Scientist: The starting design is an antibody Fv against the bacterial large ribosomal subunit protein uL29.

The target sequence is: MKYSEIKTKDNDKLLELLLELKRESFNLRVQKPLGKLQNTARLRIVKRSIAKVKTLLEQRLKVVGEKGNA

The starting design is: VH: EVQLLESGGGLVQPGGSLRLSCAASGFTFSNSVMSWVRQAPGKGLEWVSAIGYSSSKIYYADSVKGRFTISRDNSKNTLYLQMNSLRAEDTAVYYCAKHTPISLYWGQGTLVTVSS VL: DIQMTQSPSSLSASVGDRVTITCRASQSVDDELNWYQQKPGKAPKLLIYATSKLASGVPSRFSGSGSGTDFTLTISSLQPEDFATYYCQQSESGIMLTFGQGTKVEIK

Predicted complex (target, then binder):
């Protein structure tokens, strides 16, 4: 997932993306201890995508703040 | 300012049905992720259900799967919870909640009592 | 699927006391741990997010710490307005949120 693809999304849409990535990460991590995880590259990609989205949201919170959320 | 106002709570018999509504304002509702969270009297908070902005991403707690249906009408800025086959253990204050990057914005809640 | 267990379930304390509440997750939630305060008849109010970050308008006597599975909320000097029920909440599993069962802080 490229930064350029996410930087134009508003915070609510970006939040849904984050929540879906977290759900996928959780499901993949449950599979790993059971030996059922066949796509370890996907887990890595998902974890990196989570980090990018969280960083972008944190940056937006510091600069402008979520006035409707604060 | 985010405002969420739940309605439609009341007394209903076991096996009955009830539809909750949540009127939303102060944000772009059609872009939002929304949840229902409930609290039985004197008990803790339990997440019930969530719906994404596209309405295709819908999730339920195991305790309500097959009985409750979450939906939204973006033209009316309204979130719904259709509750069927109600049980005594569904008795609770039901909160409408908007997800934020930090946490949740909460409504005031509406009481549902399931009793003979 | 992540269970959140708070300790203690209730406690009695006096104004000025240091109060500590713990929350344990059944699986790692990294730092995705929030704390809420709830007073009777009111919706929960956010105190701490991301384990240790103070929400806007929350007094500095509240602090959070921990990581992974073990988390702590501390009130350094309890005030009369702090008598409430406190909940931990995780968001690591995405949209499916999990709350602790709550800790009631009462006047001794």
């Amino acid at each position: 997932m490229k930064y350029s693809e996410i930087k134009t999304k508003d915070n609510d849409k970006l939040l849904e993306l984050l929540l879906e990535l977290k759900r996928e990460s959780f499901n993949l991590r449950v599979q790993k201890p059971l030996g059922k995880l066949q796509n370890t590259a996907r887990l890595r990609i998902v974890k990196r995508s989570i980090a990018k989205v969280k960083t972008l949201l944190e940056q937006r919170l510091k600069v402008v703040g979520e006035k409707g959320n604060a | 300012e985010v405002q969420l106002l739940e309605s439609g709570g009341g007394l209903v018999q076991p096996g009955g049905s009830l539809r909750l509504s949540c009127a939303a304002s102060g944000f772009t509702f059609s872009n939002s992720v929304m949840s229902w969270v409930r609290q039985a009297p004197g008990k803790g908070l339990e997440w019930v259900s969530a719906i994404g902005y596209s309405s295709s991403k819908i999730y339920y707690a195991d305790s309500v799967k097959g009985r409750f249906t979450i939906s939204r009408d973006n033209s009316k800025n309204t979130l719904y919870l259709q509750m069927n086959s109600l049980r005594a253990e569904d008795t609770a204050v039901y909160y409408c909640a908007k997800h934020t990057p930090i946490s949740l914005y909460w409504g005031q809640g509406t009481l549902v009592t399931v009793s003979s | 699927d992540i269970q959140m267990t708070q300790s203690p379930s209730s406690l009695s304390a006096s104004v000025g006391d240091r109060v500590t509440i713990t929350c344990r997750a059944s699986q790692s939630v990294d730092d995705e741990l929030n704390w809420y305060q709830q007073k009777p008849g009111k919706a929960p109010k956010l105190l701490i997010y991301a384990t240790s970050k103070l929400a806007s308008g929350v007094p500095s006597r509240f602090s959070g710490s921990g990581s992974g599975t073990d988390f702590t909320l501390t009130i350094s000097s309890l005030q009369p307005e702090d008598f409430a029920t406190y909940y931990c909440q995780q968001s690591e599993s995405g949209i499916m949120l999990t709350f602790g069962q709550g800790t009631k802080v009462e006047i001794k």

How does it sit on the target?

Colleague: It lies across a mostly helical surface. With each chain numbered sequentially, VH V33 and VL I95 rest on target L19, VH P101 and I102 meet target L57 and L61, and VL I2, Q27 and S93 gather around target F26. Among the polar contacts, VL E32 forms salt bridges with target K22 and K54, VL E92 with target R29, and VH K98 with target D12. All the structures and binding effects here come from computation, not measurement.

Scientist: What does VL K53->M do?

Colleague: Computed binding goes down, so the starting design remains the running best. This CDR-L2 lysine only grazes target E58, and methionine cannot be placed reliably. A positive charge near that glutamate may help even without close contact.

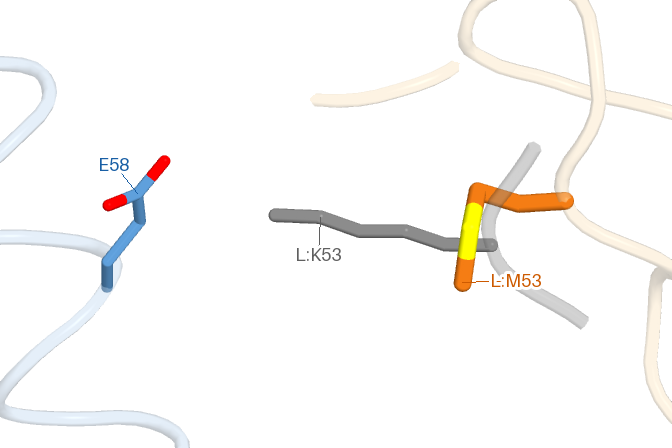
VL K53->M beside target E58, with the old side chain in gray, the new one in orange and target residues in blue. The close-ups each come from a single predicted structure, whose polar contacts are dashed; the text counts only contacts that most of the models share.

Scientist: What about VH N31->Y / VL G94->D?

Colleague: Predicted affinity is far lower. VH N31 hydrogen-bonds to target D10 and leans on K13, while VL G94 brushes target L19, K22 and R23. Neither replacement has a clear position. There may be little room for a side chain at the glycine, but either edit could be responsible.

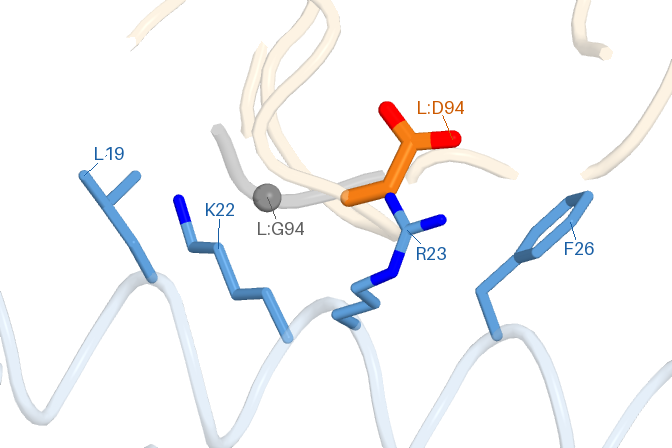
VL G94->D with target L19, K22, R23 and F26.

Scientist: And VH N31->D alone?

Colleague: That mutant scores below the running best. The aspartate's placement is uncertain, but it puts a negative charge where a neutral amide bonds to target D10, with target D12 also nearby. Repulsion is a plausible cause.

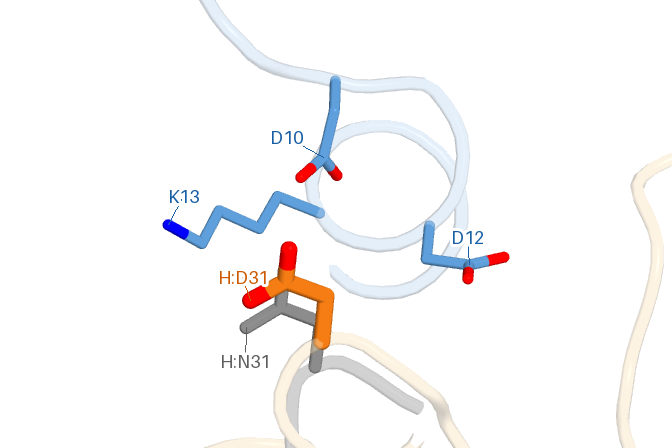
VH N31->D with target D10, D12 and K13.

Scientist: Suppose it comes in a pair, VH N31->D / VH H99->S?

Colleague: The predicted effect is again negative. VH H99, in CDR-H3, makes only glancing contact with target D12, L15 and L19, and neither new residue is modelled with confidence. The serine does not rescue the aspartate.

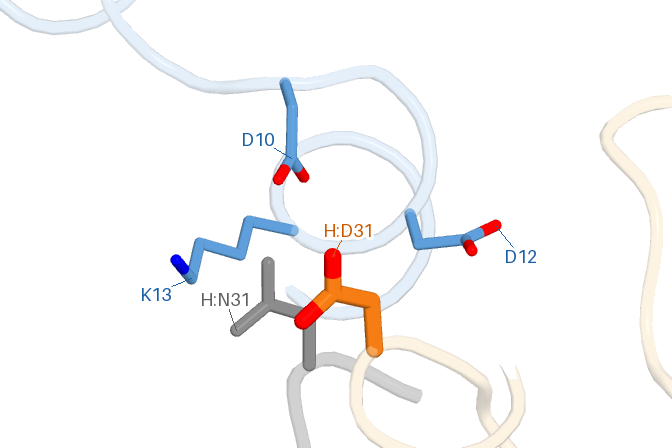
The VH N31->D edit of this pair, near target D10, D12 and K13.

Scientist: How does VH P101->Y fare?

Colleague: Computed binding goes up, and this mutant becomes the running best. The CDR-H3 proline rests against target L57. Tyrosine keeps that contact, extends to target L18 and E58, and hydrogen-bonds to E58. It seems to suit a mixed patch, offering a ring for the leucines and a hydroxyl for the carboxylate.

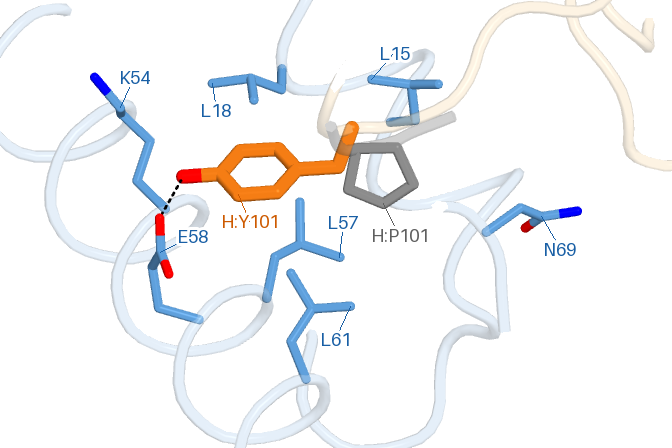
VH P101->Y among target residues including L18, K54, L57 and E58.

Scientist: On that background, what does VH G52->N / VL G94->R give?

Colleague: It is predicted to be severely damaging. VH G52 lies just within reach of target E16, as VL G94 does of target L19, K22 and R23. Neither new side chain has a dependable pose. Crowding at either glycine could explain the loss, as could placing arginine beside two positive target residues.

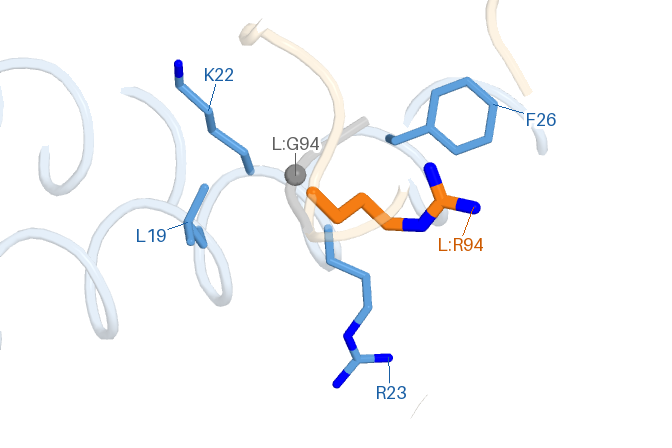
VL G94->R with target L19, K22, R23 and F26.

Scientist: What happens with VL S93->D?

Colleague: Predicted affinity is lower. Aspartate keeps the serine's contact with target F26 and adds a salt bridge to target R23, while VH N31 stops packing against target D10. The new bridge may not repay the cost of stripping water from a charge beside an aromatic ring.

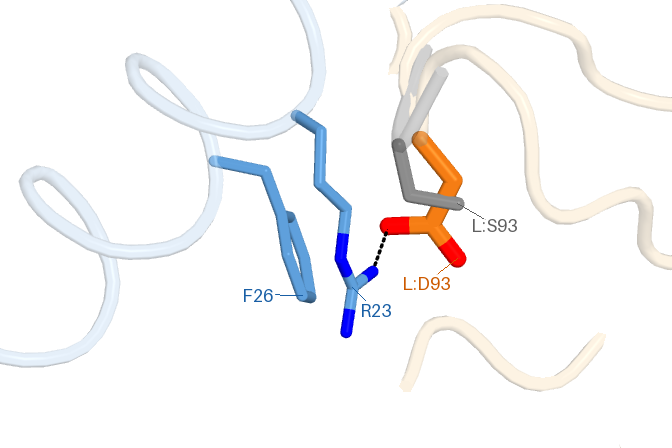
VL S93->D with target R23 and F26.

Scientist: And VH Y105->N?

Colleague: The predicted effect is positive, so it joins VH Y101 in the running best. The tyrosine at 105 lies against target N69, near the end of the chain, whereas asparagine makes no lasting contact with the target. The hydrogen bond from VH N31 to target D10 also disappears. These contacts do not explain the gain.

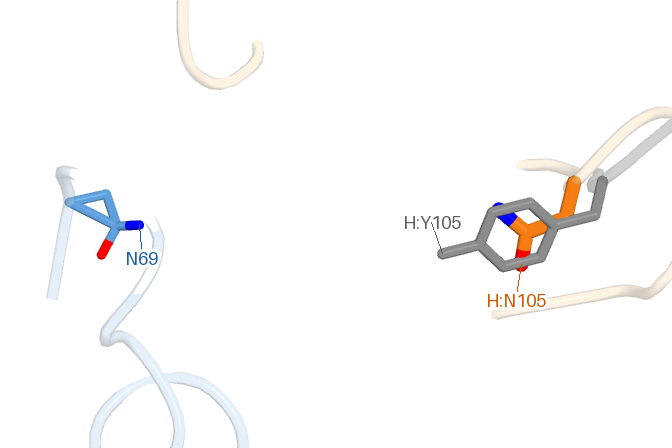
VH Y105->N beside target N69.

Scientist: What comes of VH Y101->K?

Colleague: Computed binding goes down sharply. Tyrosine touches target L18, K54, L57 and E58. Lysine keeps L57, reaches L61 and forms a salt bridge with E58, but gives up L18 and K54. Elsewhere, VH I102 loses target L61 and VH N31 regains its hydrogen bond. Charge pairing apparently cannot replace the ring's broad packing.

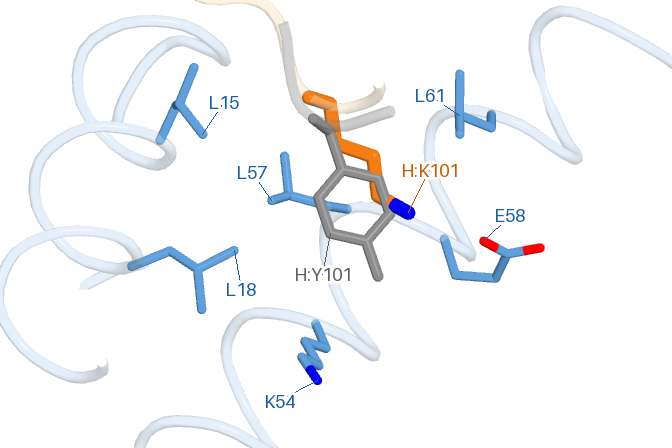
VH Y101->K with target L15, L18, K54, L57, E58 and L61.

Scientist: How about VL I95->P?

Colleague: It is predicted to be tolerated, with about the same binding, and the running best keeps isoleucine. Both residues sit against target L19, and the mutant restores the bond from VH N31 to target D10. Either nonpolar side chain seems able to cover that leucine.

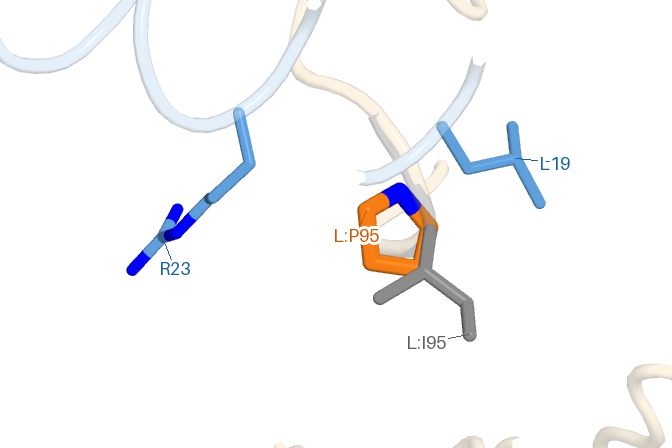
VL I95->P with target L19 and R23.

Scientist: What is the effect of VH T28->M / VH Y59->I?

Colleague: The pair scores below the running best. VH residue 28 only skims target D12, whether threonine or methionine. Isoleucine at VH 59 touches target R23 but lacks the tyrosine's hydrogen bond to target E20. That loss may matter, even with VH N31 bonding to target D10 again, although neither edit appears alone.

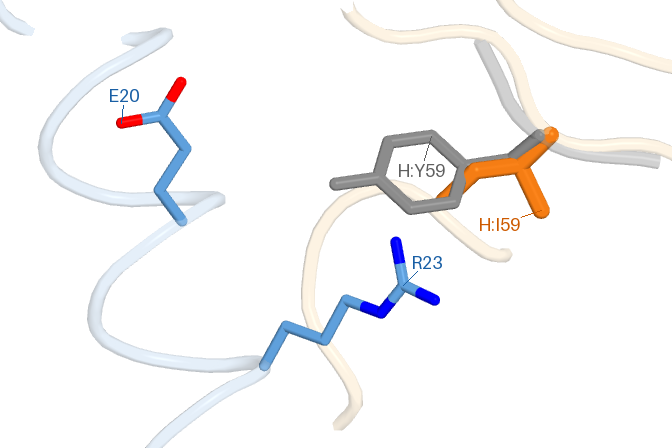
VH Y59->I with target E20 and R23.

Scientist: And VH N31->Y / VH Y101->W?

Colleague: Predicted affinity is much lower. Tyrosine at VH 31 lies against target D10 and K13, as asparagine does. Tryptophan at VH 101 still meets target L57 and E58, but loses L18, K54 and the hydrogen bond to E58. The larger ring may fit poorly, though the edit at VH 31 could share the blame.

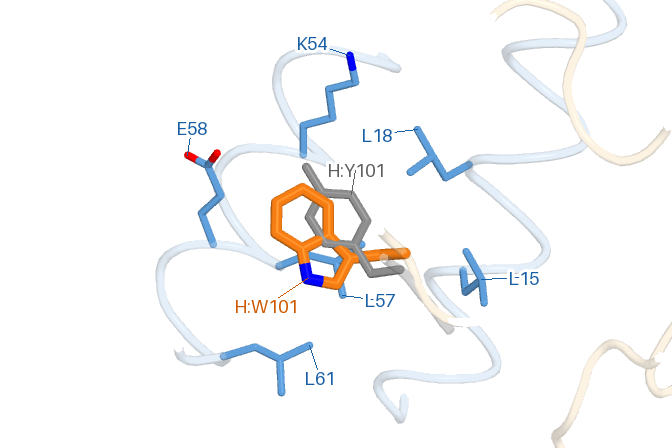
VH Y101->W among target residues including L18, K54, L57 and E58.

Scientist: What does VH Y101->G / VL G94->W do?

Colleague: The predicted effect is strongly negative. Glycine removes the ring that spans target L18, K54, L57 and E58, while tryptophan adds bulk close to target L19, K22 and R23. Neither can be positioned with confidence, so lost packing and crowding are only possible explanations.

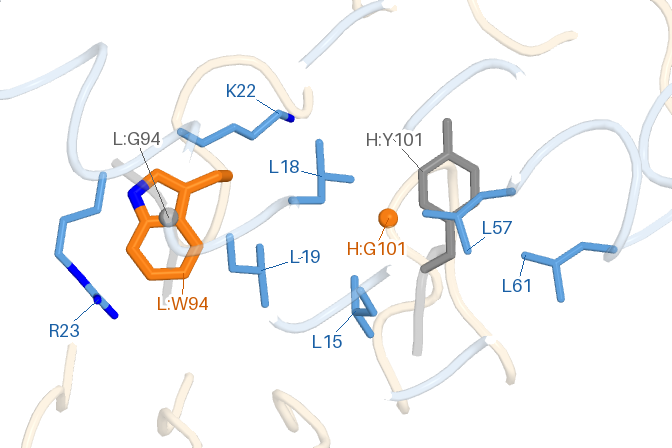
VH Y101->G / VL G94->W with target residues including L18, L19, K22, R23 and L57.

Scientist: How does VH Y53->S / VL E92->Y compare?

Colleague: It is predicted to be advantageous, and both edits enter the running best. In CDR-H2, serine trades the tyrosine's packing against target K13 and E16 for hydrogen bonds to both, keeping the backbone bond to E16. In CDR-L3, tyrosine replaces the salt bridge to target R29 with a hydrogen bond and still lies against it. VH N31 also recovers its bond to target D10. A small hydroxyl group may suit the charged pair, and aromatic rings often pack well against arginine, but the credit cannot be divided.

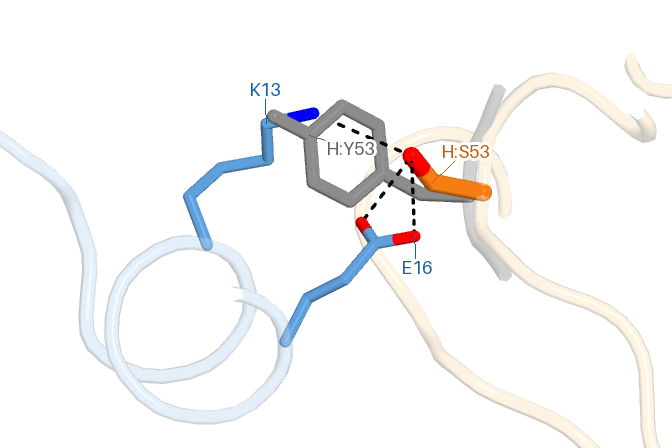
VH Y53->S with target K13 and E16.

Scientist: What about VL E32->D?

Colleague: Computed binding is about level, so the glutamate stays. The shorter aspartate keeps the salt bridges to target K22 and K54, and neighbouring VL D31 gains one to K54. Side-chain length seems to matter little here when the charge is kept.

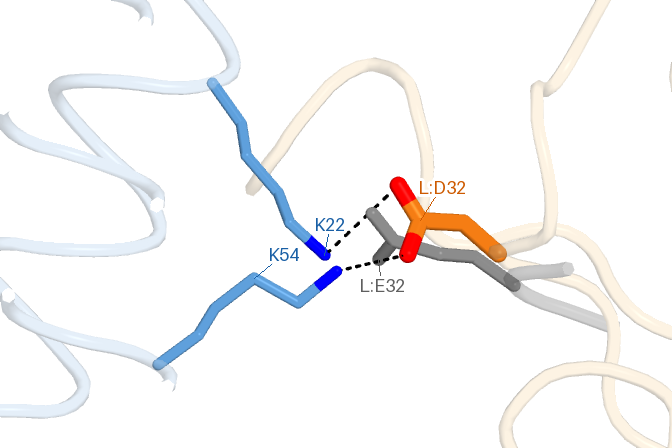
VL E32->D with target K22 and K54.

Scientist: And VL S93->D on the present running best?

Colleague: This time predicted affinity is essentially unchanged, and the edit is not carried forward. Aspartate touches target F26 as serine does, without the earlier salt bridge to target R23, and VH Y59 loses its contact with R23. The contacts leave it unclear why the edit is damaging in one background and tolerated in the other.

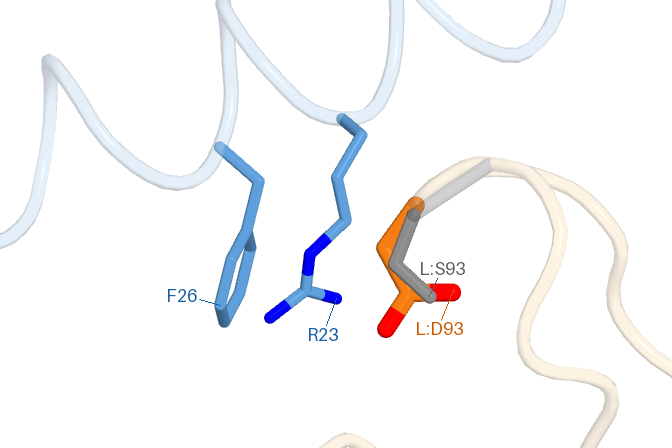
VL S93->D beside target R23 and F26.

Scientist: Which design is best overall?

Colleague: The one carrying VH Y53->S / VH P101->Y / VH Y105->N / VL E92->Y. Its predicted affinity is far higher than that of the starting design, and its interface is modelled with moderate confidence.

Its sequence is: VH: EVQLLESGGGLVQPGGSLRLSCAASGFTFSNSVMSWVRQAPGKGLEWVSAIGSSSSKIYYADSVKGRFTISRDNSKNTLYLQMNSLRAEDTAVYYCAKHTYISLNWGQGTLVTVSS VL: DIQMTQSPSSLSASVGDRVTITCRASQSVDDELNWYQQKPGKAPKLLIYATSKLASGVPSRFSGSGSGTDFTLTISSLQPEDFATYYCQQSYSGIMLTFGQGTKVEIK

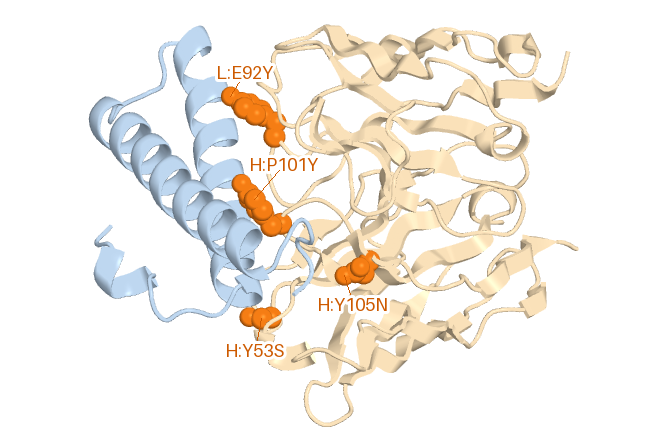
The whole final complex, with the target in pale blue, the binder in pale orange and the side chains that differ from the start as orange spheres.

Scientist: So what does this target want from a binder?

Colleague: The predictions favor nonpolar cover for its helical leucines, with polar partners for the charges around them. The clearest case is tyrosine at VH 101, which spans target L18 and L57 and bonds to E58. Proline and lysine both score below it. VH I102 covers target L61, while VH V33, VH H99 and VL I95 cover target L19, with proline tolerated at VL 95. VL I2 and S93 meet target F26.

Among the polar contacts, the models accept either acid at VL 32 facing target K22 and K54. They favor serine at VH 53 and tyrosine at VL 92, taken together, facing target K13, E16 and R29. The best design also keeps VH N31 by target D10, VH Y59 by target E20, VH K98 by target D12 and VL K53 by target E58. Asparagine is favored over tyrosine at VH 105, for no evident structural reason.

The predictions argue against an acid at VH 31 or methionine at VL 53, and an acid at VL 93 brings no gain even when it forms a salt bridge. They also suggest leaving VL G94 alone: every mutant that replaces it has far lower predicted affinity, though each carries a second edit.